# A nanobody at the strand edge and helix of a YgiT-type zinc finger protein

The starting design is a 121-residue nanobody that lies along an exposed strand of its target, a YgiT-type zinc finger protein, and reaches across to a nearby helix.

Target: MIFRASCPECRTSSELSADALRLAIGGSHRTTFYSFTCPDCGSSVRKPAGDRIVELLTDGGVRTMRLHTG

Starting nanobody: QVQLVESGGRLVQTGGSLRLSCAASGDIFIIEFMGWFRQAPGKEREFVAAIISDGVLSYYADSVAGRFTISRDNAKNTVALQMNSLKPEDTAIYYCAAAGSRRGEPPQYYWGQGTQVTVSS

A model of the two together, with the target as the first chain:
């Protein structure tokens, strides 16, 4: 599975492997997000992830971390 | 409820290009991502590509990566699939899909009727 990310900071599109993405699952949807570091500008990008996005990224091989919050 | 209408499927030659389009209407604010699946005769429906509603991340099956590009028209709630370097094994019915959930409800998938893509050798 291949991902492409459009960095909100520098607006460069990059191809990312699943290893370049992280999925953090909290106790609620407010604490569940995916993240990556832009390979061009180095910005840390985090975006909310709902249940269908969690399913999509997990099926794509993205590593999952459970947060301690609950 | 979400309605999806695909267009653009046709017969093309190997090596050719084709652009599919899908327009979403109805309760579109619940959509978390839109994408494309395909089903060849005698095979299971398989994932092709998706784009997340935040506009940041798109995602491709290995078999189409580098050849297909999914994009979103921000103004029209429309996604497109640009298919380049087409091969006979890309022959399938292509289905637009949307996925989302309302708070407190199970996640739902919504499907279009499908558009036939045929790639001749």
């Amino acid at each position: 599975m291949i991902f492409r990310a459009s960095c909100p900071e520098c607006r460069t599109s990059s191809e990312l492997s699943a290893d370049a993405l992280r999925l953090a699952i909290g106790g609620s949807h407010r604490t569940t997000f995916y993240s990556f570091t832009c390979p061009d500008c180095g910005s840390s990008v985090r975006k909310p992830a709902g249940d269908r996005i969690v399913e999509l990224l997990t099926d794509g091989g993205v590593r999952t971390m459970r947060l301690h919050t609950g | 409820q979400v309605q999806l209408v695909e267009s653009g499927g046709r017969l093309v030659q190997t090596g050719g290009s084709l652009r599919l389009s899908c327009a979403a209407s109805g309760d579109i604010f619940i959509i978390e991502f839109m994408g494309w699946f395909r089903q060849a005769p005698g095979k299971e429906r398989e994932f092709v590509a998706a784009i997340i509603s935040d506009g940041v991340l798109s995602y491709y099956a290995d078999s189409v990566a580098g050849r297909f590009t999914i994009s979103r028209d921000n103004a029209k709630n429309t996604v497109a699939l640009q298919m380049n370097s087409l091969k006979p094994e890309d022959t399938a019915i292509y289905y637009c899909a949307a996925a989302g959930s309302r708070r407190g409800e199970p996640p739902q998938y919504y499907w279009g009727q499908g558009t036939q893509v045929t790639v001749s050798s």

All structures and binding outcomes here come from prediction, and none has been measured. Residues are numbered sequentially along each chain, without an antibody numbering scheme.

The nanobody's V56, S58 and Y60 pair backbone to backbone with the target's S6, R4 and I2. On the helix, the target's R52 is surrounded by side chains from CDR1 and CDR3. Every mutation is in the nanobody, and each mutant is compared with the working design, the best one so far.

## The CDR2 strand and its neighbors

The first mutant combines E32D, Y59N and A99S, and is predicted to destabilize the complex. Originally, E32 hydrogen-bonds to the target's helix backbone, Y59 rests on the target's M1, F3 and L56, and A99 touches its R52. The mutant cannot be placed reliably, and the loss cannot be pinned on any one mutation.

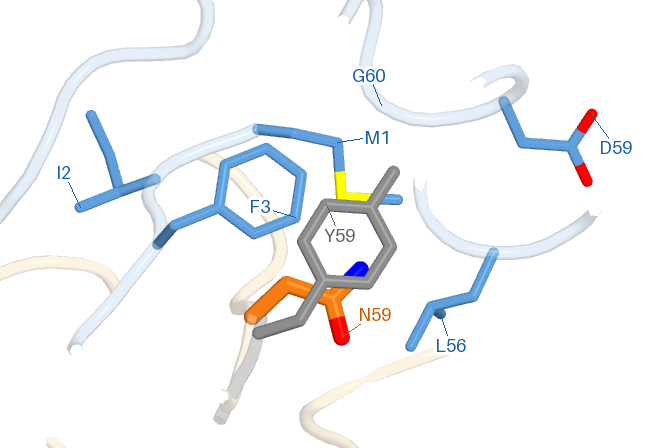
Y59N with the target's M1, I2, F3, L56, D59 and G60; in the close-ups, old side chains are gray, new ones orange and target residues blue. In every panel, a dashed line is a polar contact in that particular model; the discussion ignores those that don't recur across predictions.

With D54E, V56I and L57A together, predicted affinity decreases. D54 normally hydrogen-bonds to the target's Y34, V56 leans on its F36, and L57 sits among its F3, A5, L21 and Y34. Alanine would fill less of that hydrophobic patch, but three changes and an uncertain pose leave the cause open.

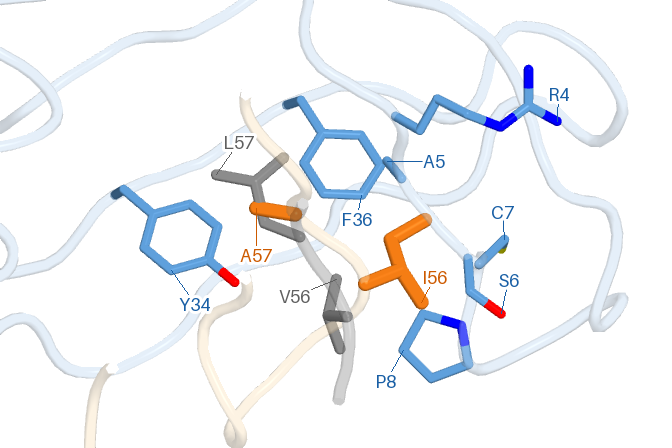
V56I and L57A, laid onto the earlier design's pose, with the target's R4, A5, S6, C7, P8, Y34 and F36.

L57D alone is expected to give a weaker binder. No dependable pose emerges. Aspartate probably pays to shed its water in the greasy patch that held leucine, with little in return.

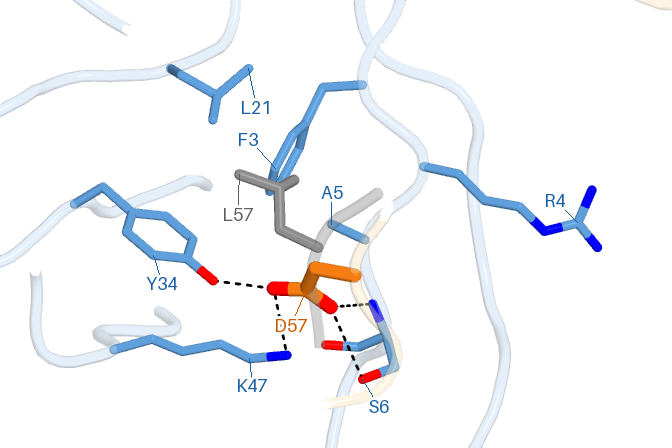
L57D among the target's F3, A5, L21, Y34 and nearby residues.

## Around the target's R52

Y109D, in CDR3, is predicted to stabilize the complex. Tyrosine lay against the target's R52 and hydrogen-bonded to it, whereas aspartate forms a salt bridge. Pairing opposite charges likely explains the gain, and D109 joins the working design.

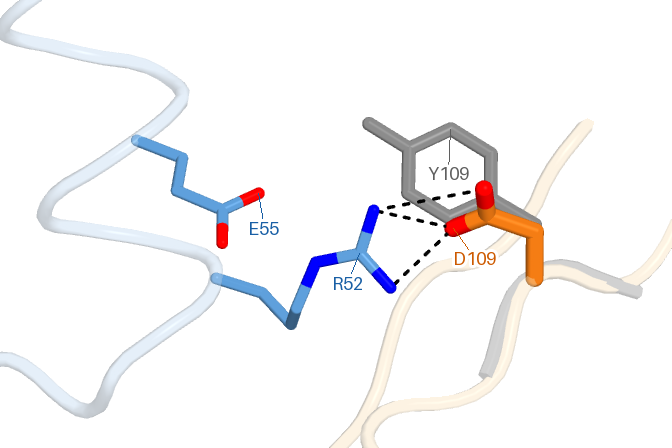
Y109D beside the target's R52 and E55.

For E32D on its own, the predicted effect is strongly negative. Glutamate nestles against the target's G50, R52 and I53 and hydrogen-bonds to the backbone at the start of the helix, where free NH groups welcome a negative charge. Aspartate keeps the charge but is one carbon shorter. The pose becomes uncertain, suggesting that reach matters.

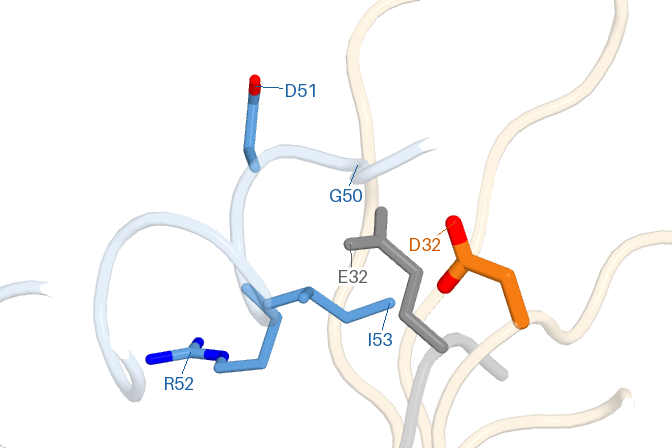
E32D at the target's G50, D51, R52 and I53.

D109Q sharply decreases predicted affinity. Neutral glutamine cannot keep the salt bridge to the target's R52, and the mutant has no convincing placement. Lost charge may be only part of the reason, since neutral tyrosine supported a pose here.

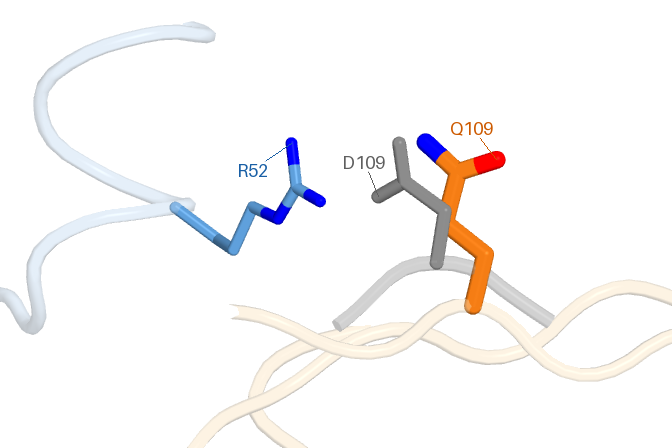
D109Q next to the target's R52.

## CDR2 against the target's sheet

I52T is expected to make a weaker binder. Isoleucine presses on the target's Y34 and I53, which the smaller, more polar threonine only grazes. The nanobody's D54 also loses its hydrogen bond to Y34, and its R103 comes near the target's like-charged R30. An extra hydrogen bond from E32 to the target's D51 backbone apparently does not compensate.

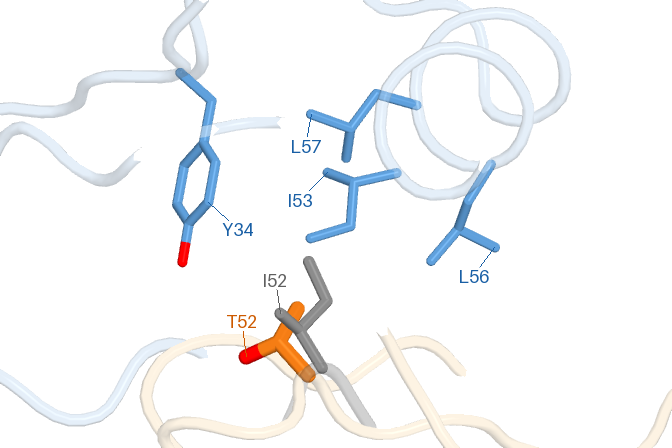
I52T with the target's Y34, I53, L56 and L57.

S58T is predicted to destabilize the complex severely. Serine pairs with the target's R4 through its backbone and has a further hydrogen bond to that residue's main chain. With threonine, the pose is unresolved. The added methyl may crowd the paired strands.

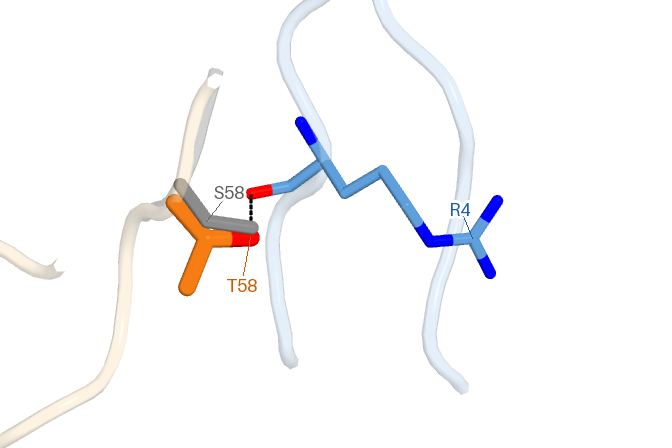
S58T opposite the target's R4.

At the same position, S58D has a negative predicted effect. Aspartate keeps the strand pairing and makes a salt bridge with the target's R4, but gives up serine's extra hydrogen bond. Elsewhere, V56 gains contact with the target's K47 while I52 slips off its Y34. A new salt bridge, it seems, need not repay what it disturbs.

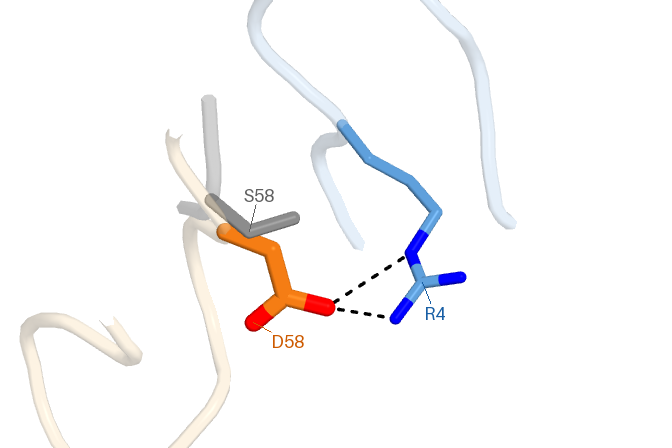
S58D alongside the target's R4.

With L57V, predicted affinity falls steeply, and no trustworthy pose remains. Valine is hydrophobic but shorter than leucine, so it plausibly cannot span the patch formed by the target's F3, A5, L21 and Y34.

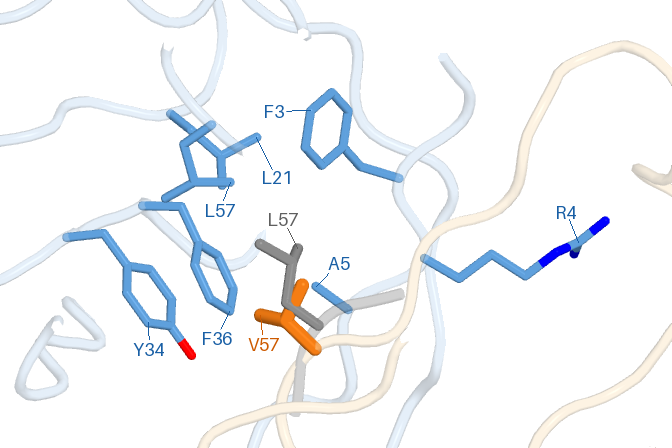
L57V facing the target's F3, A5, L21, Y34, F36 and nearby residues.

## The CDR3 loop and position 59

G100Y is predicted to destabilize the complex. Glycine just brushes the target's R52, and the tyrosine ring finds no lasting contact. The nanobody's E32 gains a hydrogen bond to the target's G50 backbone but stops resting against R52, so the bulk may unsettle its surroundings.

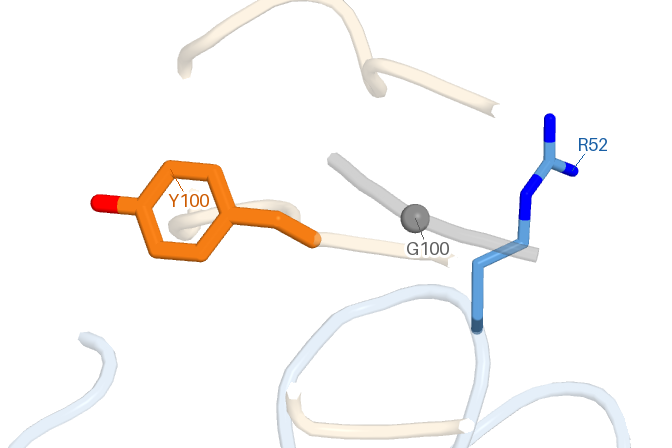
G100Y near the target's R52.

The mutant carrying F33R, Y59H and P107I is expected to be a weaker binder. Phenylalanine 33 lay on the target's R52 and L56, while arginine scarcely reaches L56 and brings positive charge toward an arginine. H59 and I107 keep their predecessors' partners. The nanobody also loses contacts with the target's M1, A5 and R52 elsewhere, though V56 picks up its K47. F33R is a plausible cause, but is not isolated.

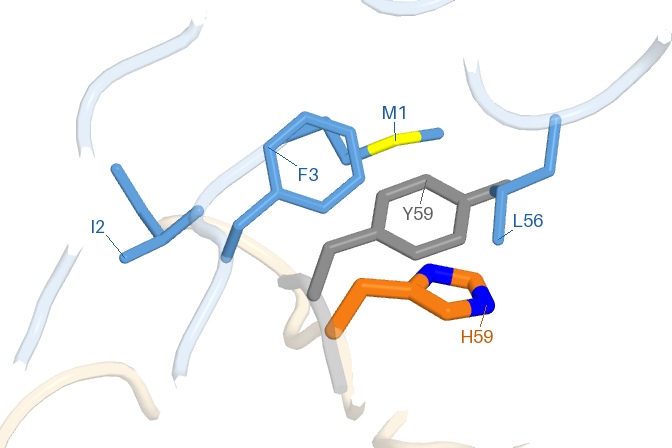
Y59H with the target's M1, I2, F3 and L56.

Y59T greatly increases predicted affinity. Threonine retains tyrosine's contacts with the target's M1, F3 and L56 and adds a hydrogen bond to its I2 backbone. D54 also settles against the target's K47, and V56 against its P8. A compact, strand-favoring residue with a hydroxyl close to the main chain may let the strands fit more snugly. The working design now carries T59 and D109.

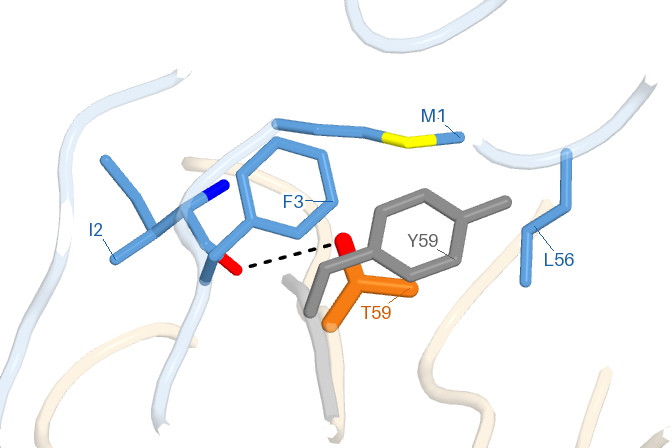
Y59T against the target's M1, I2, F3 and L56.

The predicted effect of S58G is strongly negative. Backbone pairing with the target's R4 survives, but neighboring T59 loses both its hydrogen bond to the target's I2 and its contact with L56. Glycine's flexibility may loosen the strand.

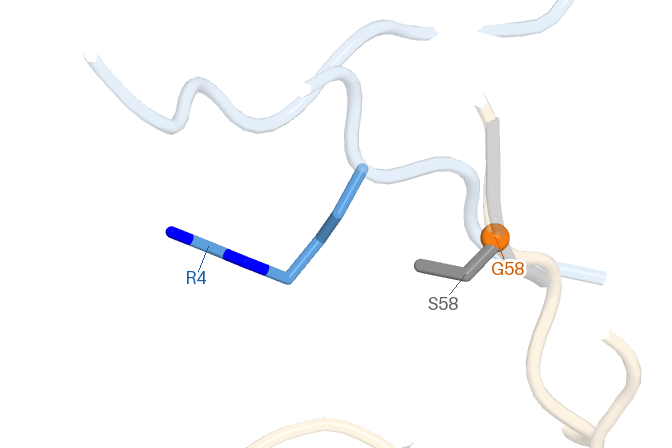
S58G across from the target's R4.

Combining E32Q, T59M and G100F decreases predicted affinity. Glutamine keeps the hydrogen bond to the target's R52 backbone but loses those to D51 and I53. Methionine covers the same residues as threonine without bonding to the target's I2, and F100 finds no consistent partner. D54 trades its hydrogen bond to the target's Y34 for a salt bridge with K47. Any of the three mutations could contribute.

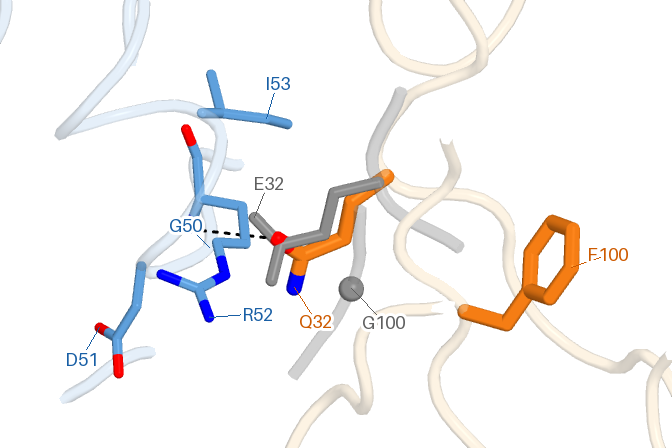
E32Q and G100F with the target's G50, D51, R52 and I53.

Together, F33Y, L57I and G100A are predicted to stabilize the complex. Y33 keeps the ring's contacts with the target's R52 and L56. I57 holds on to the target's A5, L21 and Y34 and exchanges F3 for F36. Where glycine hardly met the target's R52, A100 hydrogen-bonds to it through its backbone, as does Q108, and S101 now touches it too. A closer wrap around this arginine may explain the gain, though no single mutation can claim it. All three are kept.

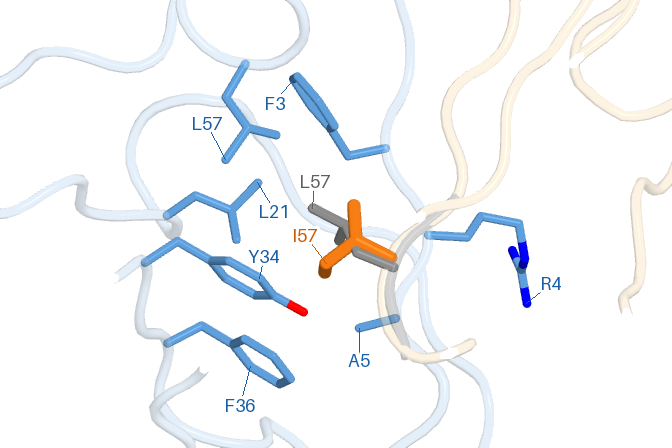
L57I among the target's F3, A5, L21, Y34, F36 and nearby residues.

## What this target wants

The best design carries F33Y, L57I, Y59T, G100A and Y109D. It has a confidently modelled interface and is expected to be a much stronger binder than the starting nanobody.

Final nanobody: QVQLVESGGRLVQTGGSLRLSCAASGDIFIIEYMGWFRQAPGKEREFVAAIISDGVISTYADSVAGRFTISRDNAKNTVALQMNSLKPEDTAIYYCAAAASRRGEPPQDYWGQGTQVTVSS

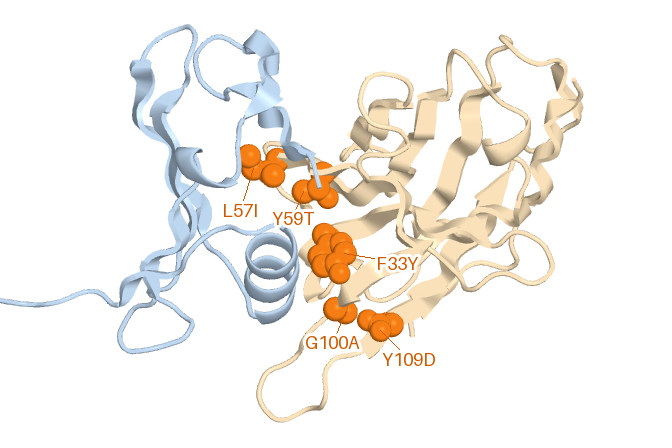
The whole final complex, with the target pale blue, the nanobody pale orange and side chains that differ from the start as orange spheres.

Along the target's exposed strand, the predictions favor backbone pairing through nanobody positions 56, 58 and 60. Serine suits 58 better than threonine, aspartate or glycine. Threonine suits 59, although its hydrogen bond to the target's I2 is not evident in the final model and may not be the whole explanation. The hydrophobic surface around the target's Y34 favors isoleucine at nanobody position 52 and leucine or isoleucine at 57. Shorter or polar replacements are best avoided at both.

At the helix, the predictions favor a full-length glutamate at nanobody position 32 to reach the backbone, and aspartate at 109 to pair with the target's R52. The best design also keeps an aromatic ring at 33 and a small residue at 100, while mutants with arginine at 33 or a bulky ring at 100 fare worse. Added charge pairs are not enough in themselves: the favored changes preserve the strand pairing and hydrophobic fit while engaging the target's R52 more closely.